The target is a tetratricopeptide repeat protein from Rheinheimera, or possibly one domain of it. Its site is mostly helical, with histidines, small hydrophobic residues and glutamines beside a group of arginines.

Target sequence: MDTIEQWKHLIRHANSAFAHEHFQLAAALYQQAALLLAEAWPDYQQQIQAADSHHGQDSITLLIICFSISIQNLAETYARQQRWRRCLSTLNRSLTQVQQLQQTIPSAHPANVALLRESCNLRRELCRLSQLSAQPTPSSSGATMLPASPSVH

The starting binder had 89 residues: SDSDVVDLFLRIEKAAEEYRGNPKALREYVAELFDEALSSAFSSDDDDDDDDFFGDSRYQLRAALREMYEYLRDQGSSLAPIFDDYFPA

A model of the two together, with the target as the first chain:
């Protein structure tokens, strides 16, 4: 079974649930999507070892990007529910996971570019959502701040 | 916590595909699945210390199941009326 195709299936439903403001369901689906990819990492690492071609490089790069998308959307979902502690802990744990994976990838491998980029994206979201969580209640603008679909990079 | 909700959602989606053309069998199967999930989410509600809030997992499970019902209703699924008695409007 194709891991990315499974991920697309989960994400399609997660995005639809999010758009309908079913944030508990959306969070569950985004979390499963991220877990699916993280559990597939060892298989993709073996492909890096066995393959010196562009095919292996593209697969792990895509997986890293998809994982980051899943986590960012999950964090946004928790933020919409005002579950700030869970929002920020999700981003922090995911940064740790990405950093741990980076330590297992050869330094010259192109996947390190994706890992660095997505670490920066996750850190940027952590800073943004940390600042948002510290703001006084958005009594005048809370609803208008969150009309859009989950963010995508 | 949320893995039970995703598993149930995927099983219902698969069942809707497998039972196409037999809506009565589908409704009976989905109702049984949902009843099992609701029993898990609301089990021992007559027990005063059962499923004491450990963070928010029990409450979140019930909320996720309600959202699954609403999601099915939003898609126009004929399965939604089966659950009306479980989730007041």
């Amino acid at each position: 079974m194709d891991t990315i195709e499974q991920w697309k299936h989960l994400i399609r439903h997660a995005n639809s649930a999010f758009a309908h403001e079913h944030f508990q369901l959306a969070a569950a689906l985004y979390q499963q999507a991220a877990l699916l990819l993280a559990e597939a990492w060892p298989d993709y690492q073996q492909q890096i070892q066995a393959a010196d071609s562009h095919h292996g490089q593209d697969s792990i790069t895509l997986l890293i990007i998809c994982f980051s998308i899943s986590i960012q959307n999950l964090a946004e979902t928790y933020a919409r529910q005002q579950r700030w502690r869970r929002c920020l802990s999700t981003l922090n744990r995911s940064l740790t996971q990405v950093q741990q994976l980076q330590q297992t990838i050869p330094s010259a491998h192109p996947a390190n570019v994706a890992l660095l980029r997505e670490s920066c994206n996750l850190r940027r979201e952590l800073c943004r959502l940390s600042q948002l969580s510290a703001q006084p209640t958005p009594s005048s603008s809370g609803a208008t701040m969150l009309p859009a679909s989950p963010s995508v990079h | 916590s949320d893995s039970d909700v995703v598993d149930l959602f995927l099983r219902i989606e698969k069942a809707a595909e497998e039972y196409r053309g037999n809506p009565k069998a589908l409704r009976e199967y989905v109702a049984e699945l949902f009843d099992e999930a609701l029993s898990s989410a609301f089990s021992s509600d007559d027990d005063d210390d059962d499923d004491d809030f450990f963070g928010d997992s029990r409450y979140q499970l019930r909320a996720a199941l309600r959202e699954m019902y609403e999601y099915l209703r939003d898609q126009g699924s004929s399965l939604a009326p089966i659950f009306d008695d479980y989730f007041p409007a």

It met the target through helices 1 and 3. Every structure and binding outcome described here was computed, not measured. Each mutant was compared with the parent sequence, meaning the best design up to that point.

## Mutant 1: F53P, D56W, Q60D

The binder's loop residues F53 and D56 had no lasting target contacts, while Q60 in helix 3 hydrogen-bonded to target R83. The substitutions were predicted to strengthen binding and were kept. P53 rested against target R85, W56 found no partner, and D60 only grazed target Q24. Proline may have steadied the loop, though its contribution was not isolated.

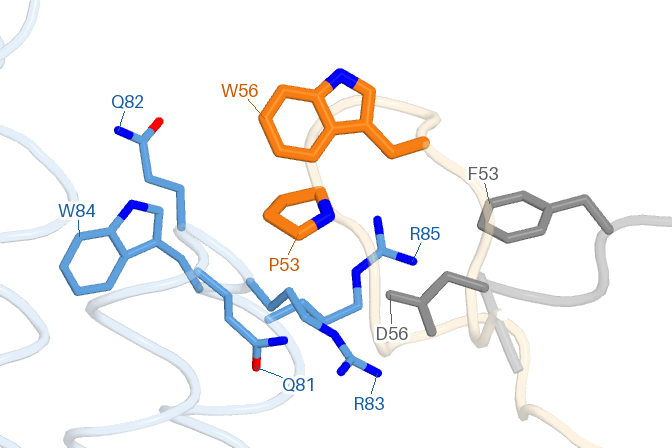
F53P and D56W near target R83 and R85, with the old binder overlaid on the new pose (old side chains gray, new ones orange, target residues blue). Throughout, dashed lines are the polar contacts of just the one model drawn; a bond that most other predictions lack is treated as absent in the text.

## Mutant 2: E13Y, D50I, E67T

Binder E13, in helix 1, hydrogen-bonded to target H9 and H13, and loop residue D50 brushed R85 and R86. E67, in helix 3, bonded to the backbone of target Q24 and L25. Computed binding fell sharply, and the binder could not be placed reliably. Removing two hydrogen-bonding carboxylates was a plausible cause.

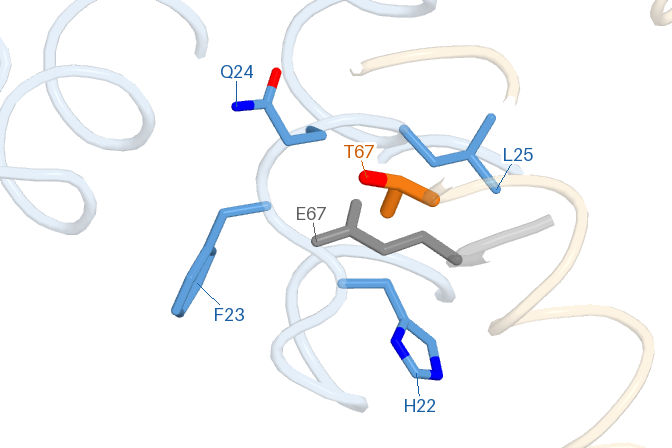
E67T beside target H22, F23, Q24 and L25.

## Mutant 3: R58W, E67F

In helix 3, R58 had no regular target partner, whereas E67 lay against target H22 and Q24 and held the nearby backbone. This pair came out far behind in the prediction, with no trustworthy pose. Phenylalanine cannot accept backbone hydrogen bonds as glutamate does, which probably contributed.

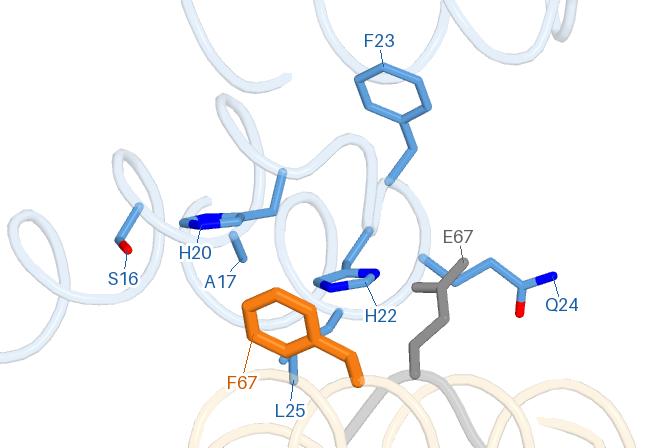
E67F overlaid on the earlier design's pose, near target H22, Q24 and L25.

## Mutant 4: A63E

Binder A63, in helix 3, just reached target Q24. The modelled interface improved, and E63 was carried forward. The glutamate itself still only skimmed Q24, but the pose shifted: binder D60 formed a salt bridge with target R83, W56 met A28, and the G55 backbone bonded to R86. The benefit therefore seemed indirect.

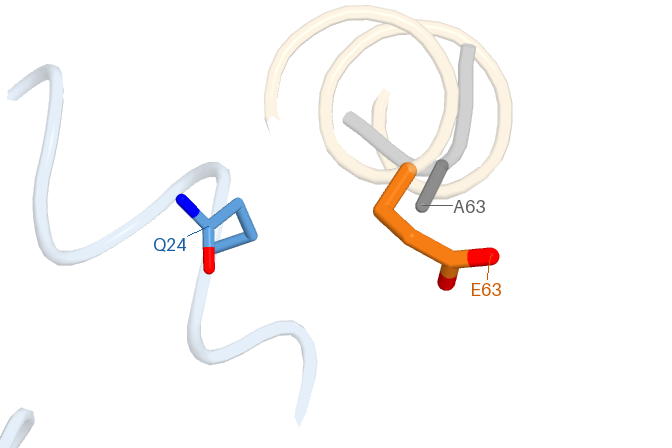
A63E beside target Q24.

## Mutant 5: V6S, F54Y

V6 in helix 1 sat against target A28, L29 and Q32, and loop residue F54 against S89 and R93. The substitutions were predicted to weaken binding. S6 kept the same neighbors, but Y54 disengaged, and binder D2 and W56 lost A28. Serine probably suited this largely nonpolar patch less well, although the loop change could also have been responsible.

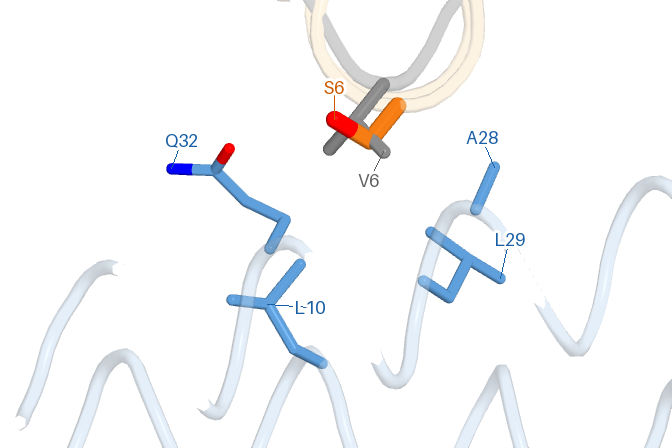
V6S among target L10, A28, L29 and Q32.

## Mutant 6: E13R, D60P

Binder E13 bridged the target's H9 and H13, while D60 touched Q24 and paired with R83. The mutant was far inferior by the score, and its placement was uncertain. Arginine reversed the charge facing the histidines, and proline removed a salt-bridging group and may have distorted helix 3.

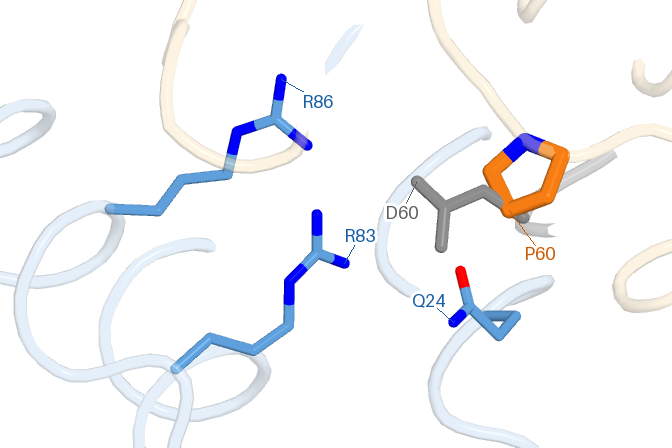
D60P near target Q24, R83 and R86.

## Mutant 7: E13Y, Y71E

E13 shared target H13 with binder Y71, whose ring in helix 3 also covered S16, A17, H22 and L25. Computed binding dropped steeply, and no dependable pose emerged. Exchanging the two residue types likely put a bulky ring between the histidines and a charge where the ring had fitted.

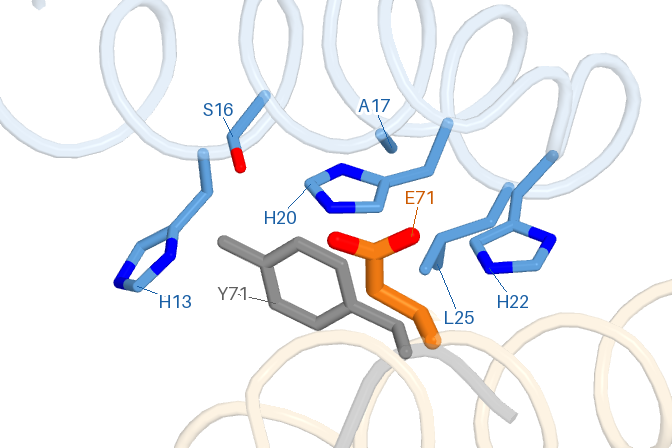
Y71E overlaid on the earlier design's pose, among target H13, S16, A17, H22 and L25.

## Mutant 8: F9L, D74E

F9 in helix 1 leaned on target H13. D74 in helix 3 touched target H20 and hydrogen-bonded to H22. This mutant came out ahead in the prediction and became the parent sequence. L9 reached L29 as well as H13, and E74 kept the earlier contacts while also lying along H22. Leucine's flexibility and glutamate's extra length may each have improved the fit.

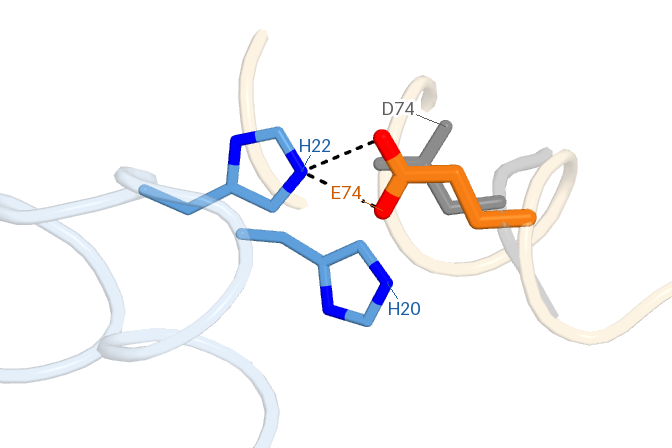
D74E beside target H20 and H22.

## Mutant 9: E13D

Binder E13 hydrogen-bonded to target H9 and H13 and also rested against H9. Shortening it by one methylene made the modelled interface deteriorate markedly. D13 retained both hydrogen bonds but no longer nestled against H9. Since this was the only substitution, the result suggested that glutamate's reach mattered in addition to its charge.

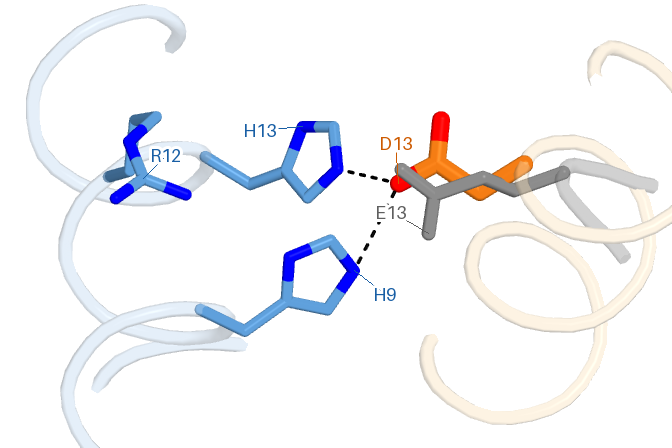
D13, from the E13D substitution, near target H9, R12 and H13.

## Mutant 10: E67Q, Y71W

Binder E67 bonded to the backbone of target F23, Q24 and L25, and Y71 hydrogen-bonded to H13. The pair was predicted to weaken binding greatly. Yet Q67 kept the same contacts, and W71 covered the same surface, hydrogen-bonding to S16 instead; binder L9 lost target L29. These small differences explained little. Backbone amides at the start of a helix favor a negative partner, so the missing charge may have mattered, as may the larger ring.

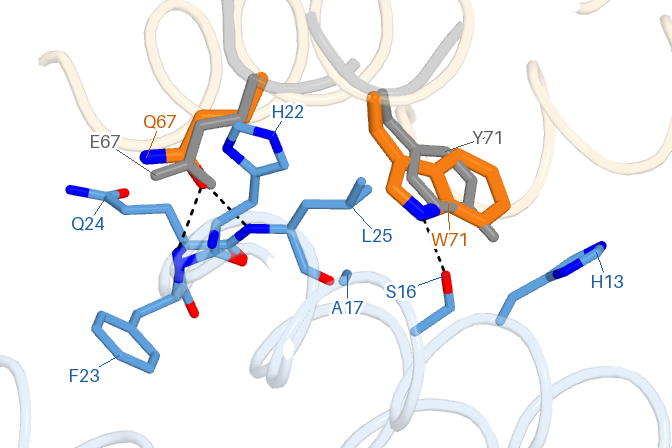
Y71W and E67Q near target H13, S16 and H22 through L25.

## Mutant 11: V6I, L9I

In helix 1, V6 contacted target A28, L29 and Q32, and L9 contacted H13 and L29. The mutant fell far behind in the prediction, without a credible pose. Both positions stayed hydrophobic, so shape was the likelier problem: isoleucine is larger than valine and branches closer to the backbone than leucine.

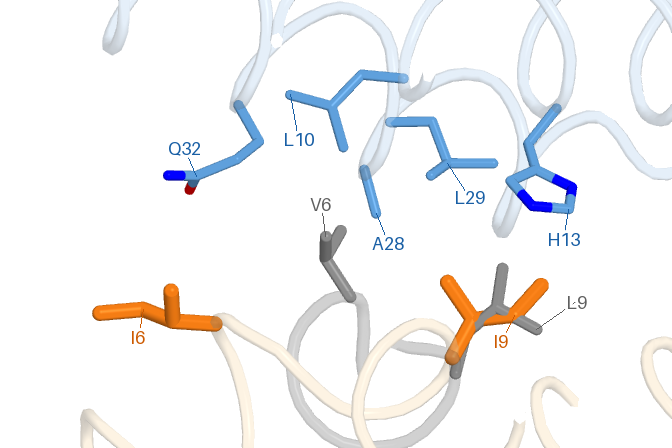
V6I and L9I overlaid on the earlier design's pose, near target H13, A28, L29 and Q32.

## Mutant 12: S3H, W56F, E67S

S3 in helix 1 grazed target Q32, W56 in the loop lay over Q24 and A28, and E67 held the F23 to L25 backbone. Computed binding went down heavily, leaving the binder's position unresolved. Serine was probably too short to replace E67, though the other substitutions may have shared the cost.

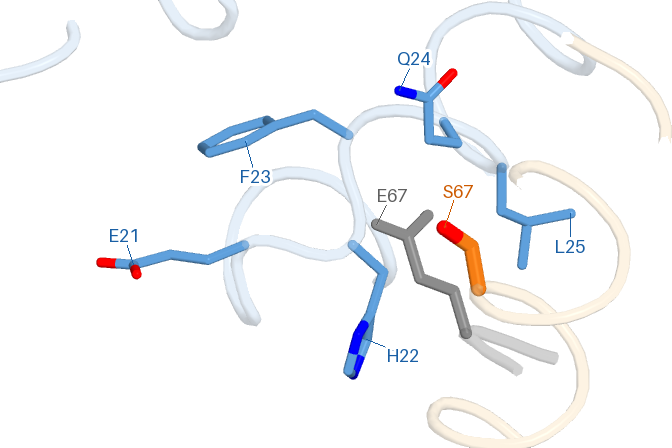
E67S beside target E21 through L25.

## Mutant 13: D2N, D50E, G55S

D2 in helix 1 touched target A28. In the binder's loop, D50 had no persistent partner and G55 bonded to target R86 through its backbone. The mutant was superior by the score and was adopted. N2 added a hydrogen bond to Q31, S55 kept the backbone bond, and E50 formed salt bridges with R83 and R86. Binder D48 and D51 also paired with R86 and R85, respectively, so better charge matching was a likely reason.

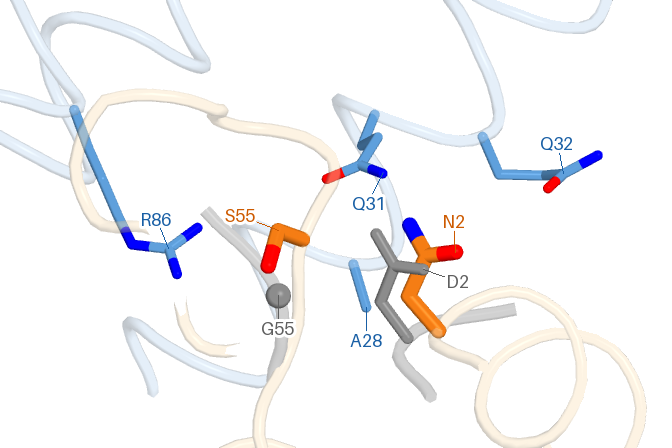
D2N and G55S with target A28, Q31, Q32 and R86.

## Mutant 14: N2A, D48M

Binder N2 touched target A28 and hydrogen-bonded to Q31, while loop residue D48 formed a salt bridge with R86. Computed binding went up, and both substitutions were retained. A2 kept only A28, M48 made glancing contact with R83 and R86, and binder V5 joined in at A28. With several polar interactions lost, the contacts did not clearly explain the gain; alanine may have stabilized helix 1.

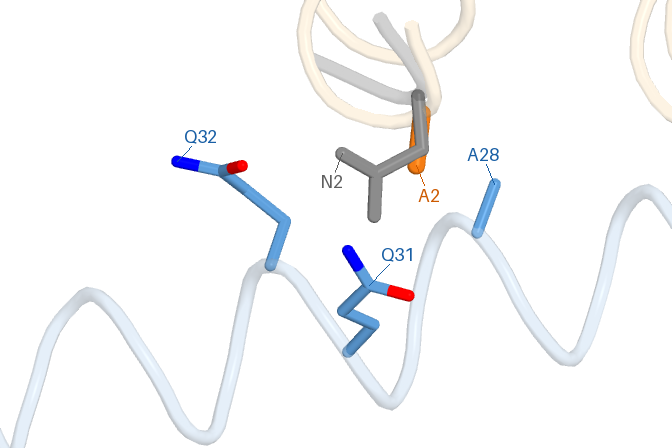
N2A near target A28, Q31 and Q32.

## Mutant 15: R58K, M68L

In helix 3, R58 stayed clear of the target and M68 touched target L25. Predicted binding was essentially unchanged, so the parent sequence stood. K58 remained unengaged and L68 still met L25, suggesting that both positions tolerated a chemically similar side chain.

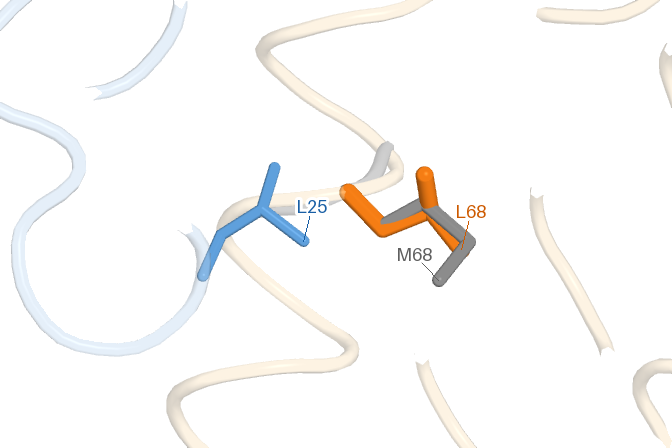
M68L beside target L25.

## Mutant 16: V5Y, A64D

V5 in helix 1 rested on target A28, and A64 in helix 3 on Q24. The modelled interface deteriorated severely. Y5 lost touch with the target and D64 hardly reached Q24, while binder W56 and D60 both came away from Q24. Larger, more polar side chains may have been unable to fit these close contacts.

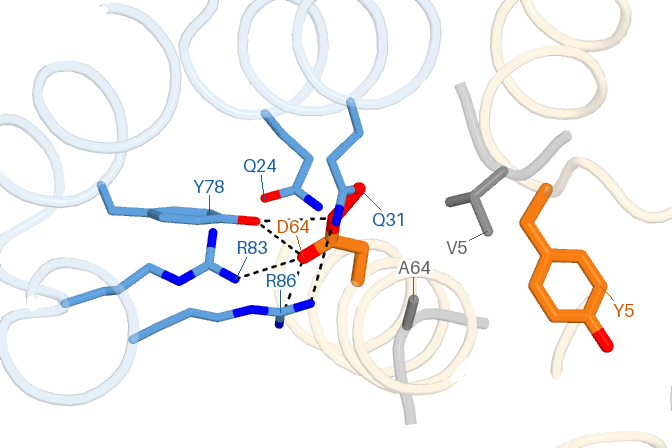
A64D and V5Y near target Q24, Q31 and R83, with the old binder overlaid on the new pose.

## What the predictions favor

The best design was mutant 14, which came out far ahead of the start in the prediction and had a confidently modelled interface.

Final sequence: SASDVVDLLLRIEKAAEEYRGNPKALREYVAELFDEALSSAFSSDDDMDEDDPFSWSRYDLREALREMYEYLREQGSSLAPIFDDYFPA

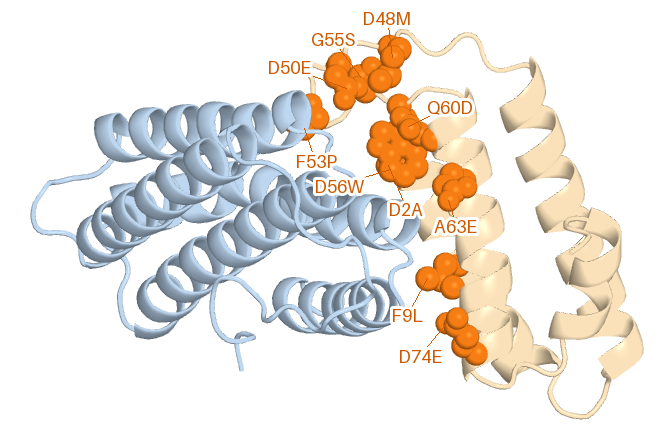
The final complex, with the target pale blue, the binder pale orange and side chains that differ from the start as orange spheres.

The predictions favor glutamate at binder position 13, between target H9 and H13, where even aspartate fell far short. They also favor E67 against the target's F23 to L25 backbone, and Y71 over H13, S16, A17 and L25, although those two were only replaced alongside other residues.

Around these, the preferred designs had compact nonpolar side chains (A2, V5, V6 and L9) facing target A28 and L29, with W56 over Q24, A27 and A28. Binder E74 met target H20 and H22, and E63 helped beside Q24. Acidic E50, D51, D52 and D60 matched the target's R83, R85, R86 and R93. Methionine or leucine served at binder position 68.

The predictions argue against shortening or replacing E13. More tentatively, they argue against changing E67 or Y71, putting proline at 60, enlarging 5 and 64, or altering the shape or polarity of 6 and 9 from valine and leucine.